Reading a Binder Surface on a Cna B-Type Domain Protein, One Mutant at a Time

The target is a Cna B-type domain-containing protein from the Bacillus cereus group, and the sequence here may be only part of it. Domains of this type are common in the surface proteins of Gram-positive bacteria.

Target sequence: SVSGTKTWNDNNATDRPTTIQVDLLQNGNSIKTQDVSAANNWNYTFADLPAYDNDGNTYTYTVKEKPVVGYKSEVNGYNITNTKDAKTSVSGTKTWNDNNATDRPTTIQVDLLKNGDVIQTQDVTAANNWNYTFADLAQYDANGV

The site is built mostly from strands. One stretch runs from V90 to N97 and another from I108 to K114, with Y132 and F134 nearby and loop residues such as D98, D103, P105 and Q139 around the rim. It mixes nonpolar patches with charged and polar groups.

The binder is a 63-residue miniprotein.

Starting design: MEVKETLERKGNRLTVYQEVDGKPVEPPPTLEQLPDGTLVVRAALPEGFDLIIRYPNLKARPQ

Computed backbone of the complex, before any changes:
């Protein structure tokens, strides 16, 4: 069996979810999902798991939590800890000091990246007064980093 | 956070000024002119964010 405990590092946040989902992976493939909640003191067990495949090779079992909005998830063995994440936003304003150049682009493209990955893209034009906003941004990506 | 960007053109010279929350961006933005005429400006932002701004068909001598 695979058993573990869910821990929250969130100073008893009032918006903590009542239930989270834990995926059991067998050789990297999700084979089962279980709800975990305070009703079980944030404990979970996957019982009756085969140790070997049909060829006699040992299965490797790991666990992942399905993403929880507002939290960074860390897995250590079979124990899962969520740390509360703060939301942020990025807004911008473009000014042109080009003496009304005739070759000014009509549209510019703004990519927002988090930890090296593009997470959003916006086209910015004079119709928006050269303004843009990327709202409700997580400080951590979907994988909890 | 609030980004302010000014693109200044004097003849063939382009200069990009960027501020985040009223302070100059650190490190300074980088500029790259692509072969297709696109100017790419990259700025590092706080909290692991980066901004990449693409100006199509804008020829420049980067700062």

In this design, binder strand 1 (M1 to R9) pairs backbone to backbone with target residues S89 to N97, while binder strand 5 (F49 to Y55) pairs with target Q109 to L113. Side chains fill in around both. Every structure and every binding effect described here is computed, not measured. Each mutant is compared with the working design, meaning the best one so far.

1. Would E2I, E47N and L51W together disrupt binding to the target?
Result: No, predicted binding looks undisturbed, and the working design stays as it is. On strand 5, L51 packs against target L112; W51 also covers V110 and Y132. In the loop before that strand, N47 keeps the H-bond from its backbone to K114. Residue 2 touches S91 only lightly either way. The larger aromatic ring evidently fits, but the contacts don't explain why its extra reach brings no gain.

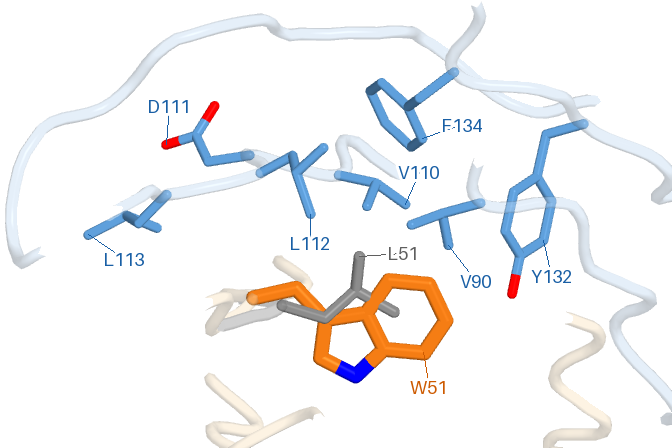
Close-up of L51W, with the old side chain gray, the new one orange, and target residues including V90, L112 and Y132 blue. In every panel, a dashed line is a polar contact in that particular model; the text follows the consensus of the predictions, so the two can differ.

2. Can you tell me, please, whether binding to the target gets worse or better with the E8T, E47L, Y55H variant?
Result: Better, most likely, so the prediction makes this mutant the working design. On strand 1, T8 keeps E8's H-bond and packing with target N97. L47 keeps the backbone H-bond to K114 and adds packing on Q139. On strand 5, H55 still H-bonds to K94 and packs on I108, but gives up Y55's contact with W96. The added nonpolar contact at 47 may help, though three mutations arrive together and none can claim the credit.

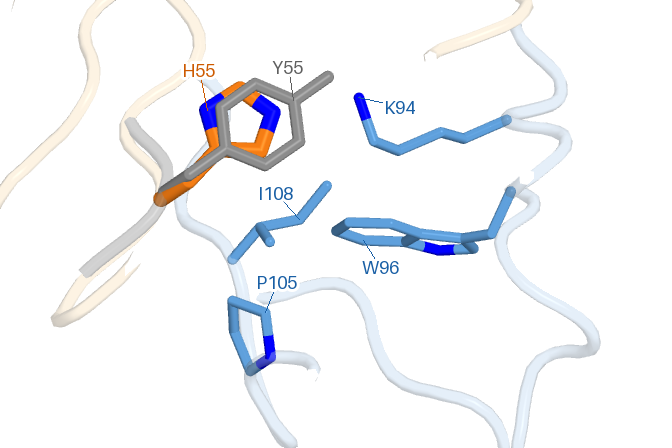
Close-up of Y55H, with target residues K94, W96, P105 and I108.

3. When you have a moment, I would like to know how the V20L, K59P variant compares with the running best in its affinity for the target.
Result: It is predicted to outperform the reference and becomes the working design. Residue 20, on strand 2, has no steady target contact before or after. In the loop after strand 5, K59 has none either, whereas P59 packs on target D103. L51 also gains packing on V90. These small nonpolar contacts may contribute, but the pair isn't separated here.

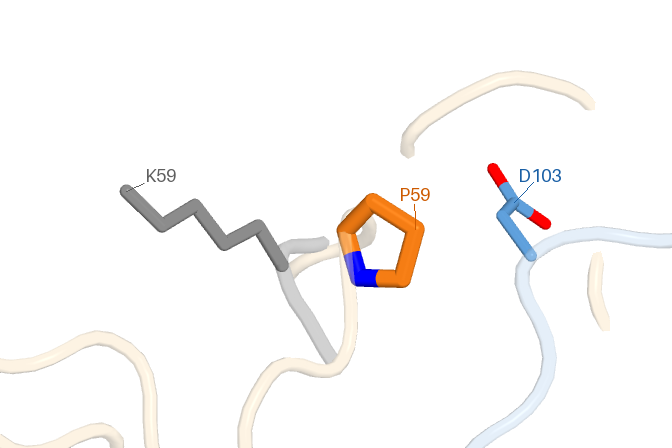
Close-up of K59P, with target residue D103.

4. Does the R9Q, L45V mutant disrupt the binder's association with the target?
Result: Yes, association is predicted to be disrupted, and the working design stays. At the end of strand 1, R9 forms a salt bridge with target D103. Q9 keeps the backbone pairing with N97 and the packing on D98, but loses that bridge. On strand 4, V45 still packs on V90, although M1 no longer does. Losing the positive charge beside D103 is a likely cause, with L45V as a possible partner in it.

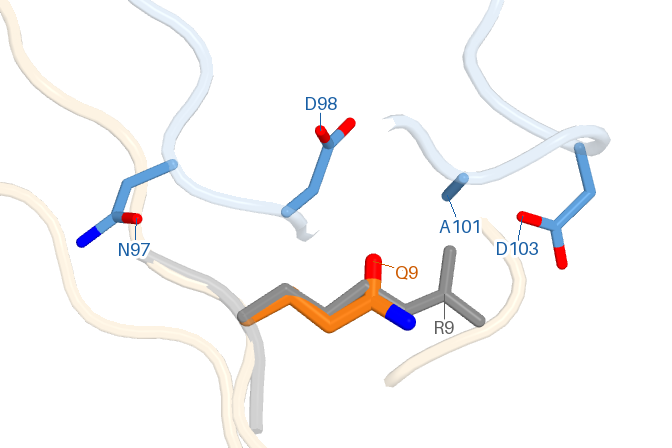
Close-up of R9Q, with target residues N97, D98, A101 and D103.

5. Would E2V and D50E disrupt binding to the target?
Result: No, binding looks undisturbed in the prediction, and the working design is kept. V2 has only slight contact with S91, much as E2 does. On strand 5, E50 keeps D50's backbone pairing with target L113 and adds side-chain packing there. M1 loses one of its backbone H-bonds to S91. Position 50 stays acidic and stays paired, which probably explains the small effect.

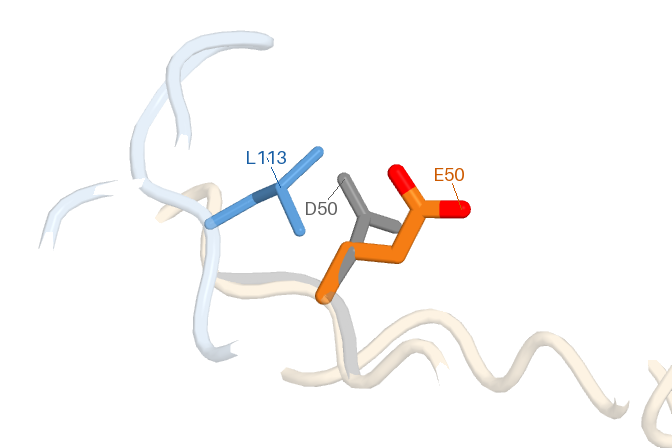
Close-up of D50E, with target residue L113.

6. Can you tell me, please, whether binding to the target gets worse or better with the T6E, P56N, L58A variant?
Result: Worse, most likely, by this prediction, so the working design stands. E6 packs on target N97, and N56 gains backbone pairing with T107. Against that, L58 packs on P105 from its loop, while A58 has no steady contact. T8 also loses its H-bond to N97. Alanine is probably too small to replace leucine against P105, but the three mutations are not told apart.

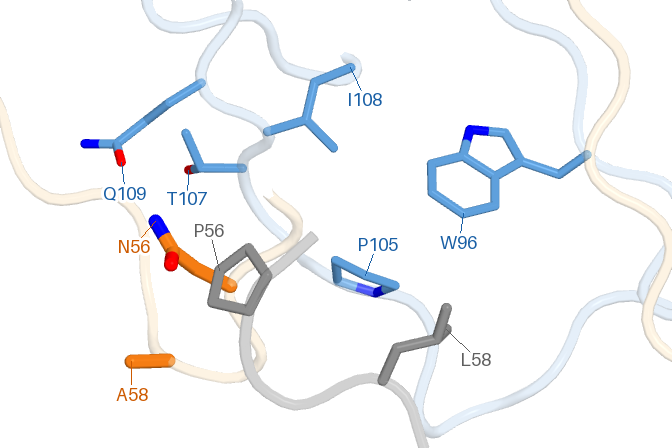
Close-up of P56N and L58A, with target residues including P105, T107 and I108.

7. When you have a moment, I would like to know how the V25Q, P59K variant compares with the running best in its affinity for the target.
Result: It is predicted to match the reference closely, and the working design is unchanged. Residue 25 sits in a loop without steady target contact. P59 packs on target D103; K59 instead makes an H-bond to D103 from its backbone. R54 stops packing on Q109, while R9 reaches A101 and P56 reaches P105. One kind of contact with D103 seems to stand in for the other.

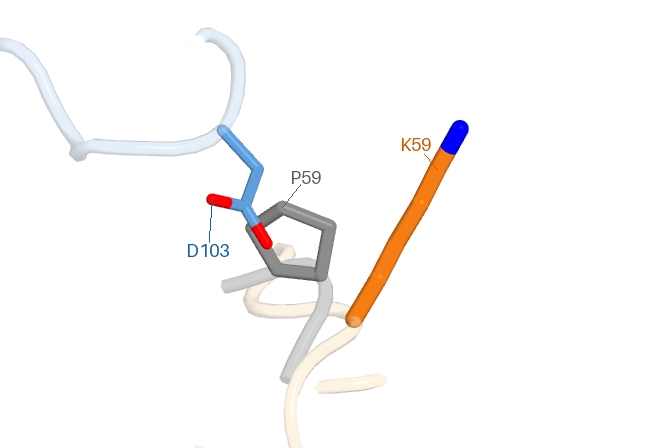
Close-up of P59K, with target residue D103.

8. Does the E2M, V3M, L58F mutant disrupt the binder's association with the target?
Result: No, association is predicted to be unaffected, and the working design remains. M2 now packs on S91, G92 and T93, where E2 has only light contact. M3 keeps V3's backbone pairing with S91 and T93. F58 still packs on target P105, as L58 does. The swaps at 3 and 58 remain nonpolar, which probably makes them easy to absorb.

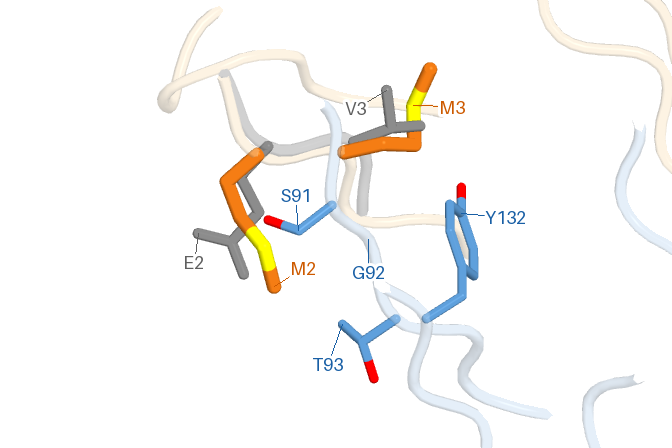
Close-up of V3M and E2M, with target residues S91, G92, T93 and Y132.

9. Would M1T, F49V and D50V disrupt binding to the target?
Result: Yes, binding is predicted to be badly disrupted, and the working design stays. F49 packs on T88, V90, L112, K114 and L137 of the target; V49 keeps only L112. T1 loses M1's packing on V90 and its pairing with S89. V50 keeps the backbone pairing with L113. Valine is much smaller than phenylalanine, so lost nonpolar cover is a likely cause, though the three changes come together.

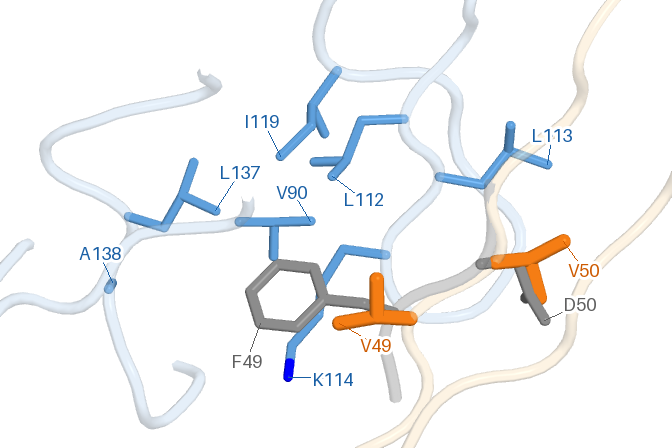
Close-up of F49V and D50V, with target residues including V90, L112, K114 and L137.

10. Can you tell me, please, whether binding to the target gets worse or better with the L47S, R54L variant?
Result: Most likely neither, by this prediction, so the working design is retained. S47 keeps the backbone H-bond to K114 and the packing on Q139, and adds an H-bond to Q139. On strand 5, L54 keeps the pairing and packing with target Q109, but loses R54's salt bridge with D111. That bridge may add little, or its loss may be offset elsewhere.

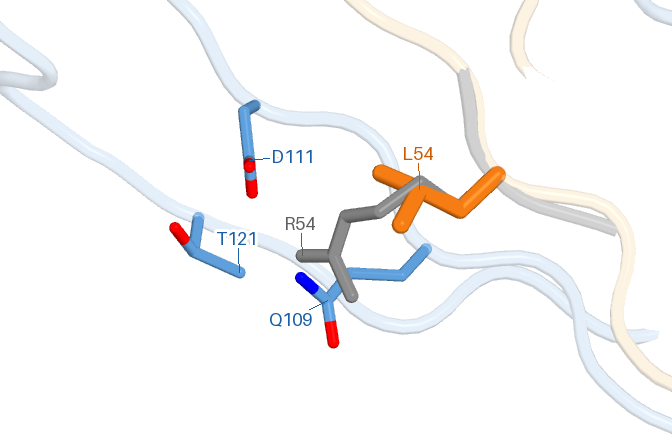
Close-up of R54L, with target residues Q109, D111 and T121.

11. When you have a moment, I would like to know how the M1E, K4P variant compares with the running best in its affinity for the target.
Result: It is predicted to fall far short of the reference, and the working design stays. E1 loses every contact M1 makes with S89, V90 and S91. V3 loses its pairing with S91 and T93, and E5 loses its pairing with T93. The whole binder settles differently, with K10 and N12 now bonding to target N97. Proline lacks the backbone N-H that strand pairing uses, so P4 may contribute, but M1E cannot be separated from it.

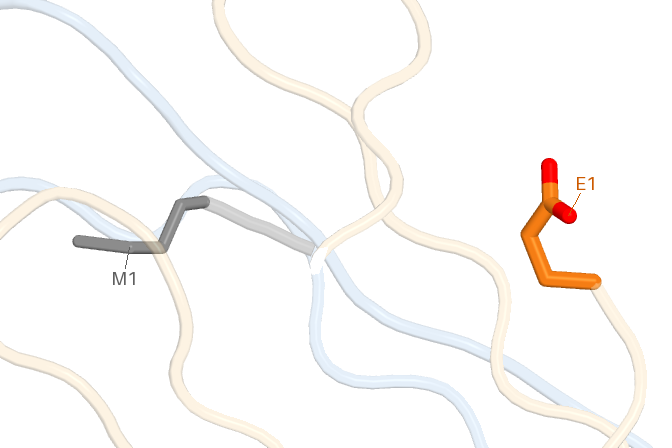
Close-up of M1E, with the old binder laid onto the new placement and no target residue close enough to be drawn.

12. Does the L45I, L58I mutant disrupt the binder's association with the target?
Result: No, association is predicted to be unaffected, and the working design carries on. I45 still packs on target V90, and I58 still packs on P105. M1 loses its own packing on V90. Isoleucine matches leucine in size and nonpolar character, which probably accounts for the match.

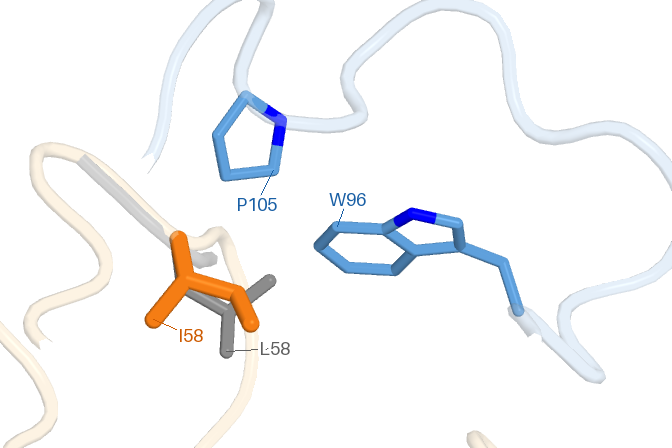
Close-up of L58I, with target residues W96 and P105.

13. Would L47D and R61K disrupt binding to the target?
Result: No, predicted binding looks undisturbed, and the working design is kept. D47 keeps the backbone H-bond to K114 and swaps L47's packing on Q139 for an H-bond to it. Residue 61, in the tail, has no steady target contact in either form. A polar contact with Q139 seems able to replace a nonpolar one.

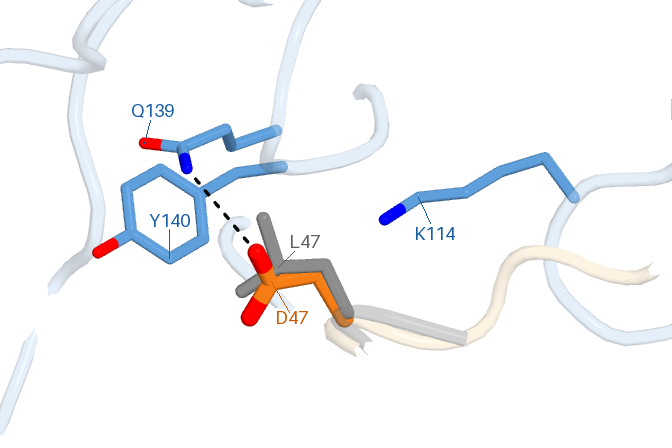
Close-up of L47D, with target residues K114, Q139 and Y140.

14. Can you tell me, please, whether binding to the target gets worse or better with the E2T, R9Y variant?
Result: Worse, most likely, by this prediction, so the working design stands. T2 gains an H-bond to target S91, but M1 loses one to the same residue. Y9 keeps the backbone pairing with N97, yet loses R9's packing on D98 and its salt bridge with D103. T8 also loses its H-bond to N97. Tyrosine has size but no positive charge, a likely handicap beside D103.

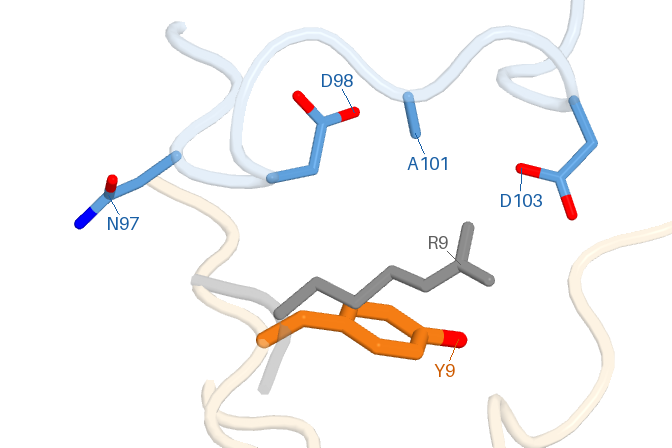
Close-up of R9Y, with target residues N97, D98, A101 and D103.

15. When you have a moment, I would like to know how the R42E, L51K, L58V variant compares with the running best in its affinity for the target.
Result: It is predicted to fall far short of the reference, and the working design stays. L51 packs on V90, L112 and Y132; K51 keeps Y132 and meets V110, but loses V90 and L112. V58 only grazes P105, and E42 loses a light touch on L113. A charged lysine probably suits this nonpolar patch poorly, though the mutations share the blame.

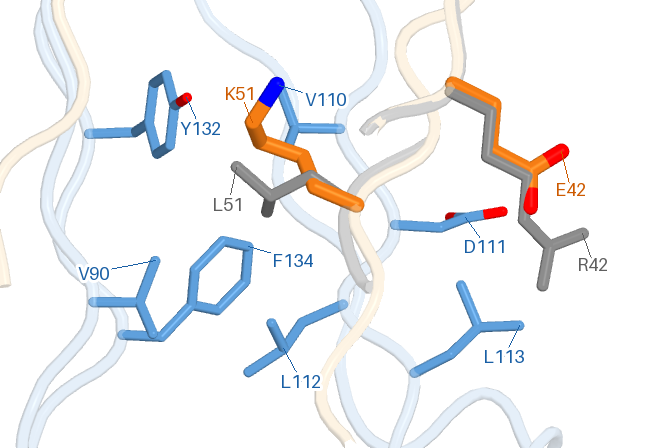
Close-up of L51K and R42E, with target residues including V90, V110, L112, L113 and Y132.

16. Does the P56I, L58E mutant disrupt the binder's association with the target?
Result: Yes, association is predicted to be disrupted, and the working design is not replaced. I56 gains backbone pairing with T106 and T107, and packs on T107. E58 loses L58's packing on P105. Elsewhere T8 loses its H-bond to N97, and L51 loses V90 and Y132. An acidic side chain is probably a poor substitute for leucine against proline, but the two mutations are not separated.

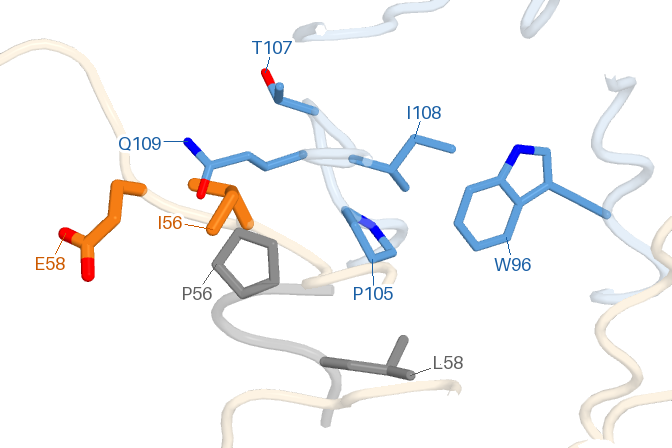
Close-up of P56I and L58E, with target residues including P105, T107 and I108.

The overall best is the mutant from paragraph 3, which carries E8T, V20L, E47L, Y55H and K59P. It is predicted to bind far better than the starting design.

Final design: MEVKETLTRKGNRLTVYQELDGKPVEPPPTLEQLPDGTLVVRAALPLGFDLIIRHPNLPARPQ

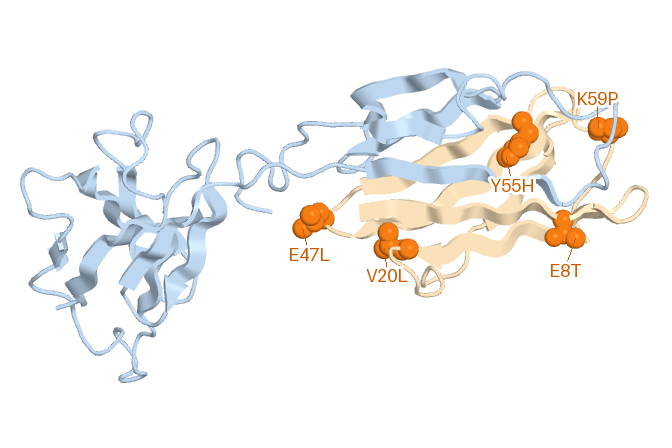
The whole final complex, with the target pale blue, the binder pale orange, and the side chains that differ from the start shown as orange spheres.

What does this target want from a binder? The predictions favor two paired edges, strand 1 along S89 to N97 and strand 5 along Q109 to L113, with nonpolar side chains between them. Position 49 appears to want a large one such as phenylalanine. Position 51 accepts leucine or tryptophan, while lysine appears only in a much weaker mutant. Position 45 takes leucine or isoleucine against V90.

Keep arginine at 9: both replacements lose the salt bridge with D103 and both mutants are predicted to be worse, though each carries a second mutation. Keep a sizeable nonpolar residue at 58, where leucine, isoleucine and phenylalanine all hold P105; alanine, valine and glutamate appear only in weaker mutants. Methionine at 1 looks worth keeping, and proline at 4 worth avoiding, with the same caution about combined changes.

Other positions are more forgiving. Position 47 tolerates leucine, serine or aspartate, its backbone holding K114 throughout. Position 54 can apparently lose its charge, and 59 can be proline or lysine. New contacts alone are no guarantee: both mutants changed at 56 gain backbone pairing with T107 and are still predicted to be weaker.